# Varying a minibinder against a nuclear transport factor 2 family protein

The target is a bacterial nuclear transport factor 2 family protein.

Target sequence: MPNIVSIAFLDDFAEAWNRHDTDAILAMMTEDCVFEASRGPDVKGTVYTGQGEVRRGVEEVFATFPDARWNGPRHFIAGDRGISEWVFTATGPDGARVEVQGCDVFTFRDGKIAVKNSYRK

Starting binder: GLSKTERIIIILQEMIARLRAEMERKRRNGEDSESIAEDARHLSFLLSNLRHALRRDARERREAAQ

A model of the two together, with the target as the first chain:
């Protein structure tokens, strides 16, 4: 299954994010994975490469937004690419509520996620 | 180098093109109307994100020019 995943795989991935389960997230990504976060405290370094850096980036999201959720995910897969659409909700560090639409655009390889590019409105 | 916003615009445009091509293929083959309607909902969502990203890019360019 070199470049094919299922809708169920993307459901599982979204659920791992909603559980804040970093280990599950990284297990579904390739060894040389890339994560480009939609936002973060380090604008210059929003691209994380490899399991170690991606783990750090994921943990930074959860540390910044301890109640983060990606709500109502819907998925579309086209060959080795895919999209998850969601509404991101969270309480920011200053107590302000965040509620924005966004999406992840994926590249798949070896039945896993090789690249995740995120965009939040 | 491309900015984050410039990169996501290119990615969204590619995905929109792939989705449009899939919808057209389904129409030519007489495939189920609900499947095409589902694709149309994804397309609408992607176009909304693209419009937002284009506006953000324009803002970022104005700010950089000041």

Every verdict on binding rests on predicted interfaces, so structures and outcomes alike are computed, not measured.

1. Met15Phe/His42Phe changes both binder helices. Met15 lies against the target's Phe76, Arg81, Gly82, Ile83 and Val105, while His42 hydrogen-bonds to the target's Glu85 and His75 backbone. Introducing the pair is predicted to lower binding sharply. No reliable complex emerges, so neither swap can be singled out, and the starting design remains the incumbent, the best so far.

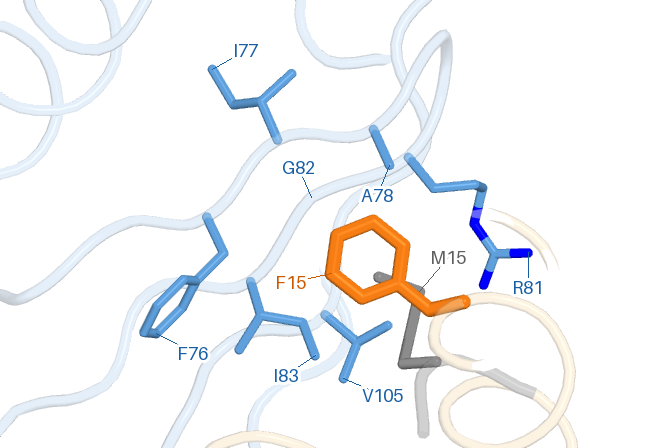
Met15Phe near target Phe76, Arg81, Ile83 and Val105, with the old side chain gray, the new one orange and target residues blue. Here and below, any dashes link polar atoms that lie close in one sampled model; the description keeps to bonds found in a majority of the models.

2. Asn49Phe replaces a second-helix residue that touches only the target's Tyr119. Through this swap the binder's predicted affinity rises. The ring keeps that contact and reaches the target's Gln101, Gly102, Cys103 and Lys121, probably covering a patch that the small, polar amide left poorly filled. This mutant becomes the incumbent.

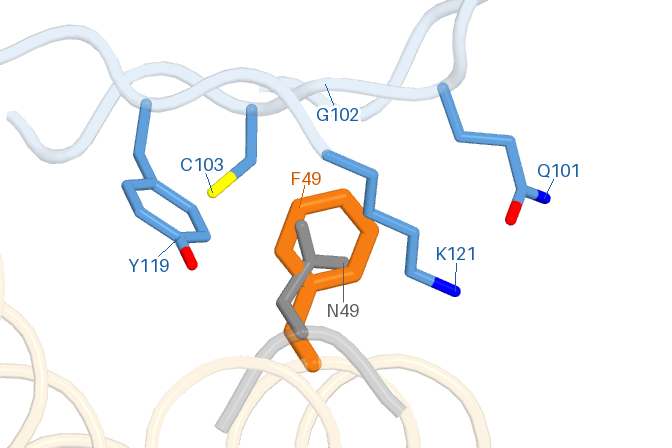
Asn49Phe with target Gln101, Gly102, Cys103, Tyr119 and Lys121.

3. His42Phe now comes alone, replacing a histidine that nestles among the target's Arg74, His75, Phe76 and Glu85 and makes hydrogen bonds there. With it, the binder is expected to bind less avidly. Phenylalanine keeps those neighbors and adds the target's Ile83, but cannot make the bonds. The extra packing apparently fails to pay for them, and the incumbent stays.

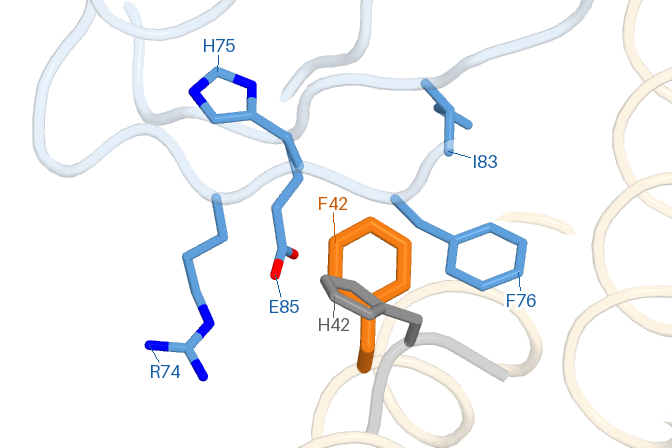
His42Phe with target Arg74, His75, Phe76, Ile83 and Glu85.

4. Ile8Met/Arg18Lys alters the first helix. Ile8 rests on the target's Tyr119, and Arg18 forms a salt bridge with target Asp80, hydrogen-bonds to the Ala78 backbone and leans on Arg81. Introducing both should leave predicted binding about intact. Met8 still meets the tyrosine, while Lys18 retains only a contact with target Ala78. The arginine's bonds may be dispensable if the charge is kept, though the swaps could offset each other. Neither is carried forward.

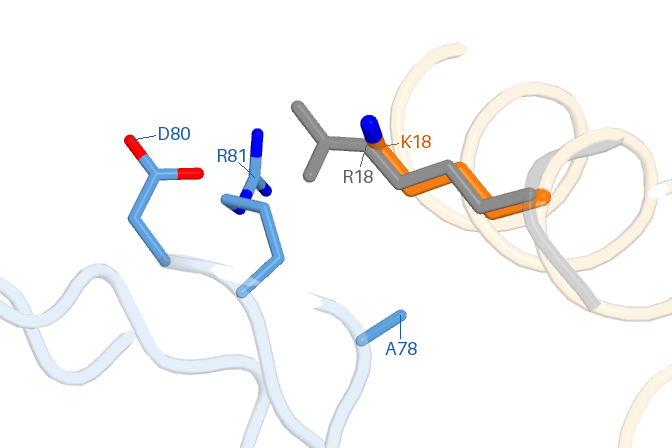
Arg18Lys with target Ala78, Asp80 and Arg81.

5. Arg18Asp/Ala53Phe changes the same arginine, partner of the target's Asp80, and a second-helix alanine lying against target Tyr119. When the binder is modified this way, its computed affinity falls steeply. Asp18 merely grazes target Ala78, and Phe53 finds no partner beyond the tyrosine. An acid facing target Asp80 is a plausible cause, but the bulky ring may also disturb the fit. Both are dropped.

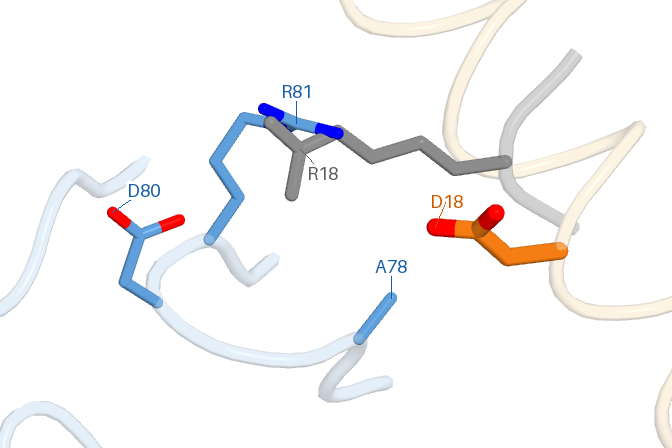
Arg18Asp with target Ala78, Asp80 and Arg81.

6. Leu19Glu/Phe45Lys takes one residue from each helix: Leu19 contacts the target's Phe76, and Phe45 covers its Glu85 and Cys103. With these swaps, the model has the binder holding on far less avidly. Lys45 gains a salt bridge to target Glu85 but loses Cys103, and Glu19 hardly reaches the target's ring. One new ion pair seems poor compensation for lost hydrophobic cover, whichever swap costs more. The incumbent stands.

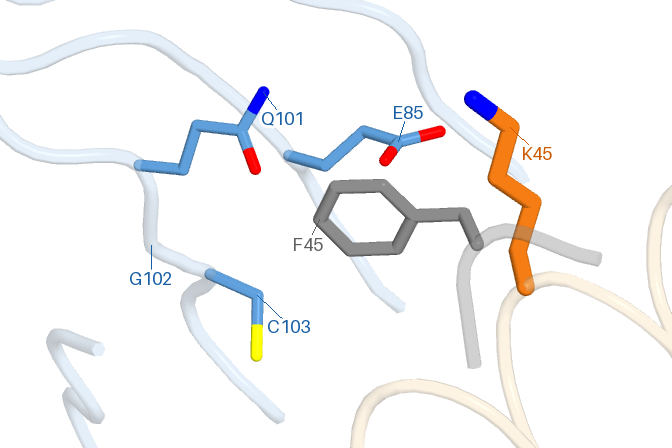
Phe45Lys with target Glu85, Gln101, Gly102 and Cys103.

7. Lys4Asn/Arg7Ser sits at the start of the first helix. Both original residues form salt bridges with the target's Glu36, and Lys4 also hydrogen-bonds to target Asn117 and the Ser118 backbone. Introducing the two is predicted to weaken binding greatly. Asn4 only brushes the target, and Ser7 has no stable partner. Short, neutral side chains presumably leave this end unanchored, although their separate shares are unknown. The mutant is set aside.

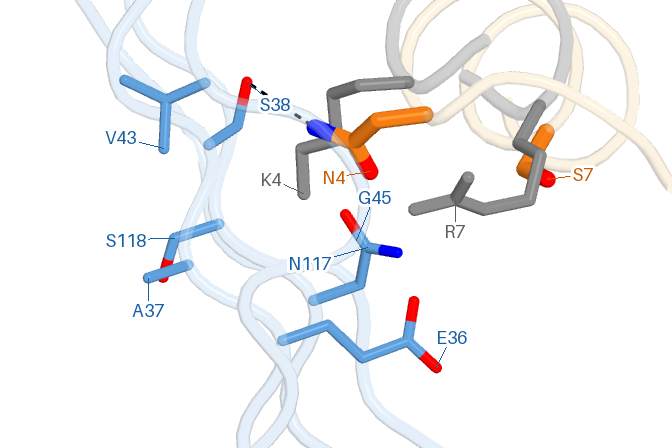
Lys4Asn/Arg7Ser with target Glu36, Ala37, Ser38, Asn117 and Ser118.

8. Leu2Met/Met15His combines a loop residue that makes no lasting target contact with the methionine spanning the target's Phe76, Ile83 and Val105. Through these changes, modelled affinity drops a long way. Met2 stays clear of the interface, while His15 keeps only target Arg81 and Gly82. The loss of all three hydrophobic partners makes the histidine the likelier cause, though it is not isolated. Neither swap is kept.

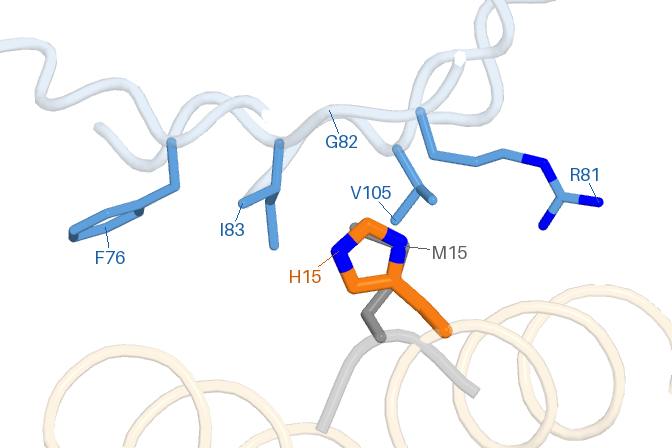
Met15His with target Phe76, Arg81, Gly82, Ile83 and Val105.

9. Met15Phe is tried by itself, where methionine stretches across the target's Phe76, Arg81, Gly82, Ile83 and Val105. With this swap, the binder is predicted to bind less avidly. The ring gains target Ala78 but loses Val105, and the binder's Arg18 gives up its salt bridge to target Asp80. Hydrophobicity alone is apparently insufficient, and the site seems to suit a slender, flexible chain. The incumbent is unchanged.

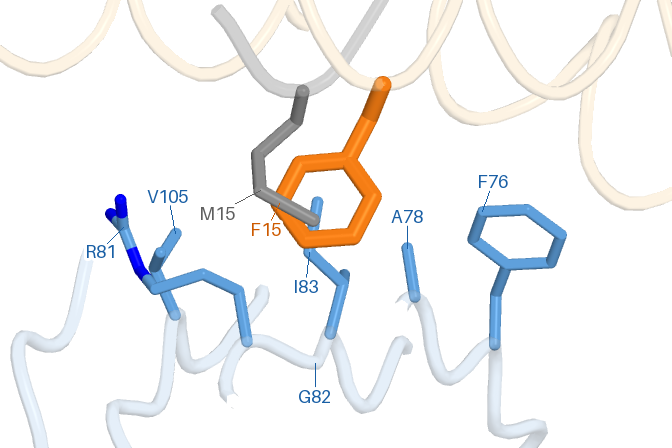
Met15Phe with target Phe76, Ala78, Arg81, Gly82, Ile83 and Val105.

10. Leu2Phe/Phe49Leu changes the free loop residue and the ring that contacts the target's Gln101, Gly102, Cys103, Tyr119 and Lys121. Introducing them raises predicted binding. Leu49 keeps only target Gly102, Cys103 and Lys121, but the binder's Phe45 regains target Gln101 and Gly102, and its Ile11 regains target Asn117. Leucine may fill the patch while letting its neighbors settle. Phe2 has no persistent target contact, yet a contribution from it cannot be excluded. Both swaps pass into the new incumbent.

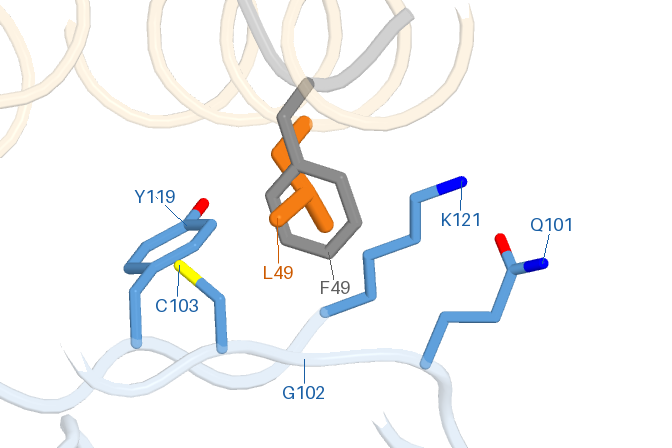
Phe49Leu with target Gln101, Gly102, Cys103, Tyr119 and Lys121.

11. Arg18Asp/Glu38Ile replaces the arginine paired with target Asp80 and a second-helix glutamate that only skims target Arg74. With the binder so modified, expected affinity falls heavily. The model gives no trustworthy placement from which to read new contacts. Charge repulsion at binder position 18 would fit mutant 5 too, but aspartate has company in both cases. The incumbent is retained.

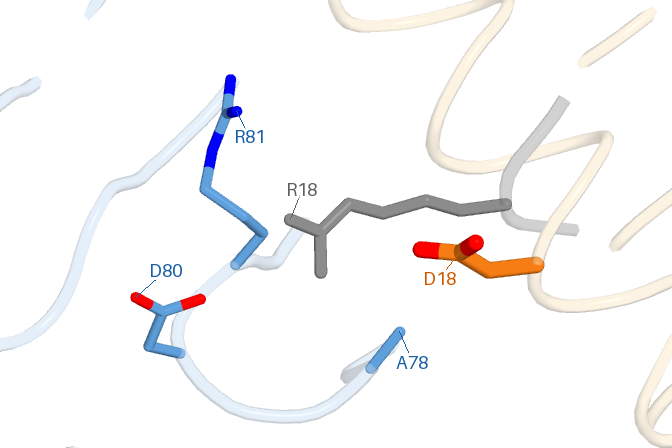
Arg18Asp laid onto the incumbent's pose, with target Ala78, Asp80 and Arg81.

12. His42Phe returns on the Leu49 background, where the histidine still hydrogen-bonds to the target's Glu85 and His75 backbone. With it, the binder is computed to bind less avidly. As before, the ring picks up target Ile83 and forfeits the bonds, which strengthens the inference that this site needs polar atoms. The swap is not adopted.

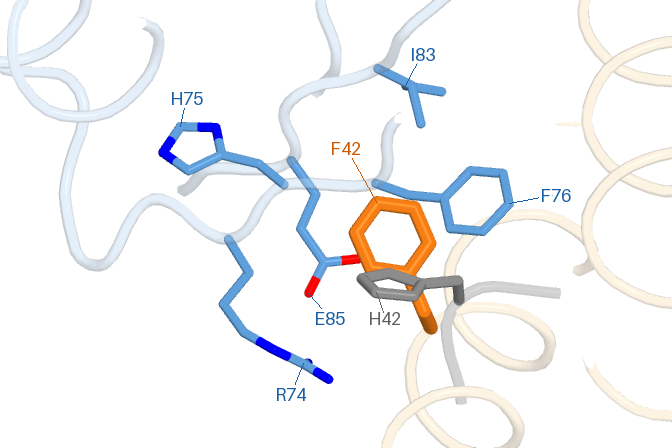
His42Phe among target Arg74, His75, Phe76, Ile83 and Glu85.

13. His42Ser/Arg56Ile changes that histidine along with an arginine farther along the second helix, which lies on the target's Tyr119. Introducing these is expected to reduce binding severely. No dependable complex is obtained. Serine is polar but probably too short to reproduce histidine's bonds and packing, and the share of Ile56 is unknown. The incumbent stays.

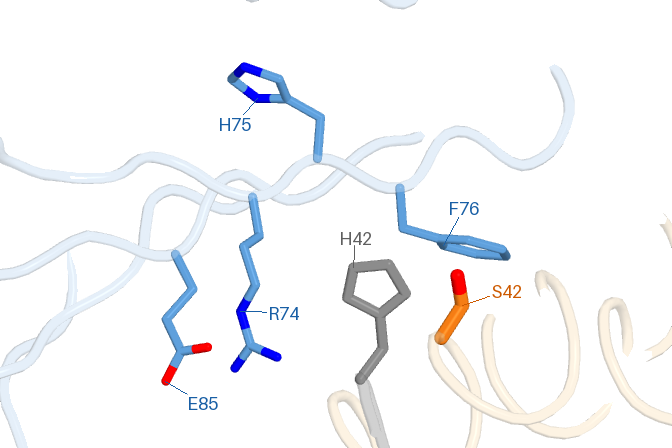
His42Ser with target Arg74, His75, Phe76 and Glu85.

14. Met15Glu/Glu60Tyr alters the methionine, now against the target's Arg81, Gly82, Ile83 and Val105, and a late second-helix residue with no regular target partner. Through this pair, predicted affinity falls drastically. The binder cannot be placed with confidence. Burying a carboxylate against hydrophobic side chains would be costly, even beside target Arg81, but an effect of Tyr60 remains possible. Both are discarded.

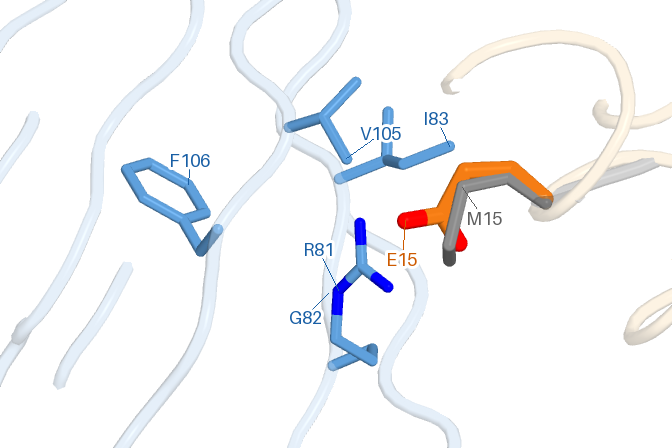
Met15Glu laid onto the incumbent's pose, with target Arg81, Gly82, Ile83, Val105 and Phe106.

15. Arg41Gln changes a second-helix arginine that sits close to the like-charged target Arg74. With it, the binder is predicted to bind much as before. Gln41 makes only glancing contact there, so the apparent repulsion probably costs little, perhaps because water screens it. The incumbent keeps its arginine.

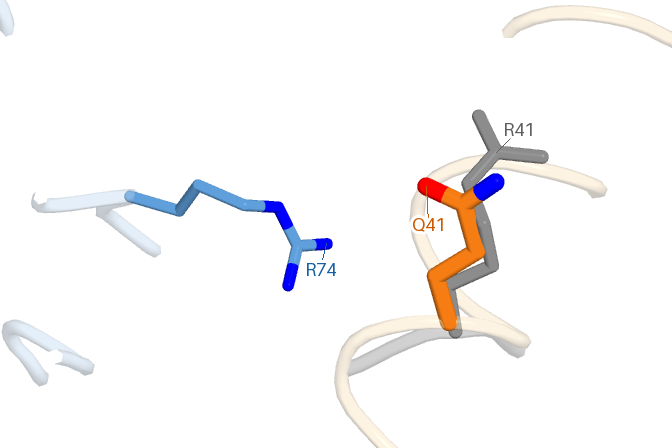
Arg41Gln with target Arg74.

16. Ser48Asp replaces a second-helix serine that hydrogen-bonds to the target's Lys121. Introducing it leaves modelled binding essentially intact. Asp48 forms a salt bridge with the same lysine, but the attraction may be cancelled by the cost of stripping water from the charges. The swap is not carried forward.

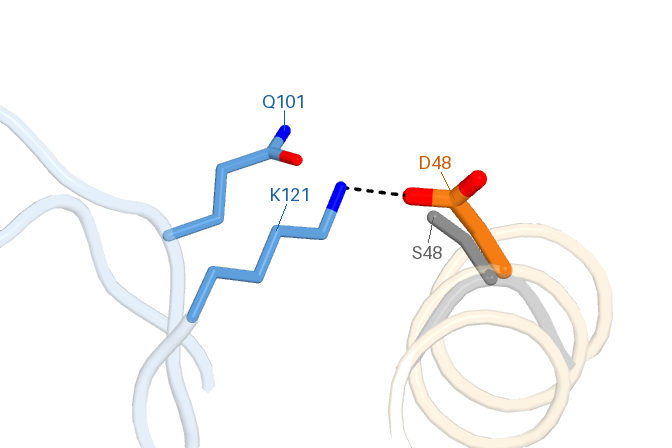
Ser48Asp with target Gln101 and Lys121.

17. Glu38Asp/Leu49Phe changes the acid at the fringe of target Arg74 and the leucine on target Gly102, Cys103 and Lys121. Through these swaps, computed affinity falls. Asp38 stays marginal, and Phe49 recovers target Gln101 and Tyr119, while the binder's Ile11 loses target Asn117 and its Lys4 shifts contacts. Together with mutant 10, this suggests that leucine fits better than the larger ring, although neither comparison isolates it. The incumbent stands.

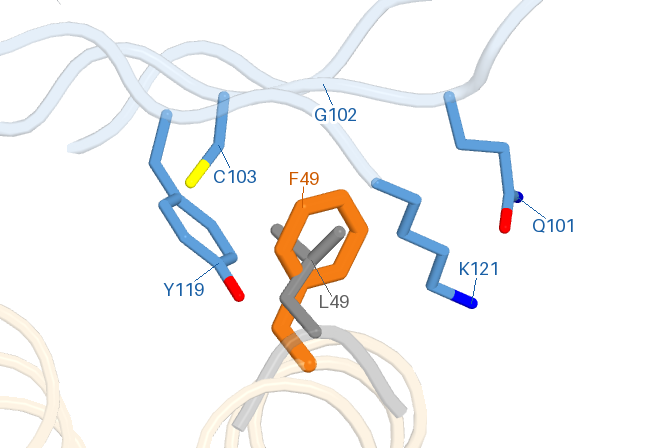
Leu49Phe with target Gln101, Gly102, Cys103, Tyr119 and Lys121.

The best design overall is mutant 10, which differs from the start by Leu2Phe/Asn49Leu. Its interface is modelled with confidence, and it is predicted to bind far better than the starting design.

Final binder: GFSKTERIIIILQEMIARLRAEMERKRRNGEDSESIAEDARHLSFLLSLLRHALRRDARERREAAQ

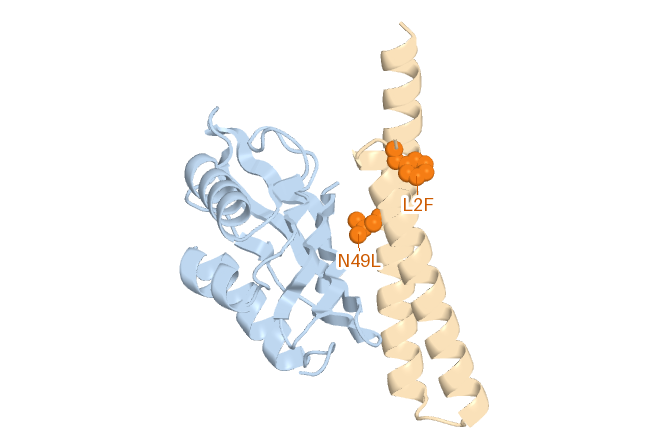
The final complex, with the target pale blue, the binder pale orange and the side chains that differ from the start as orange spheres.

For this target, the predictions favor two helices laid across its strands, with well-fitted hydrophobic side chains between polar anchors. Binder position 49 wants a hydrophobe over target Gly102 and Cys103, with leucine apparently preferable to phenylalanine. Position 15 favors methionine against target Ile83 and Val105, and position 42 favors histidine, which both packs and hydrogen-bonds at target His75 and Glu85. Paired swaps also support keeping the binder's Leu19 and Phe45 hydrophobic, long basic residues at 4 and 7 facing target Glu36, and a positive charge at 18 near target Asp80.

The same predictions argue against phenylalanine at binder positions 15 and 42 and, less directly, against polar residues at 15, serine at 42, an acid at 18 and charges at 19 and 45. Adjusting charge at 41 or 48 brings no clear computed gain, and extra contacts seem to help only when the surrounding fit and hydrogen bonds survive.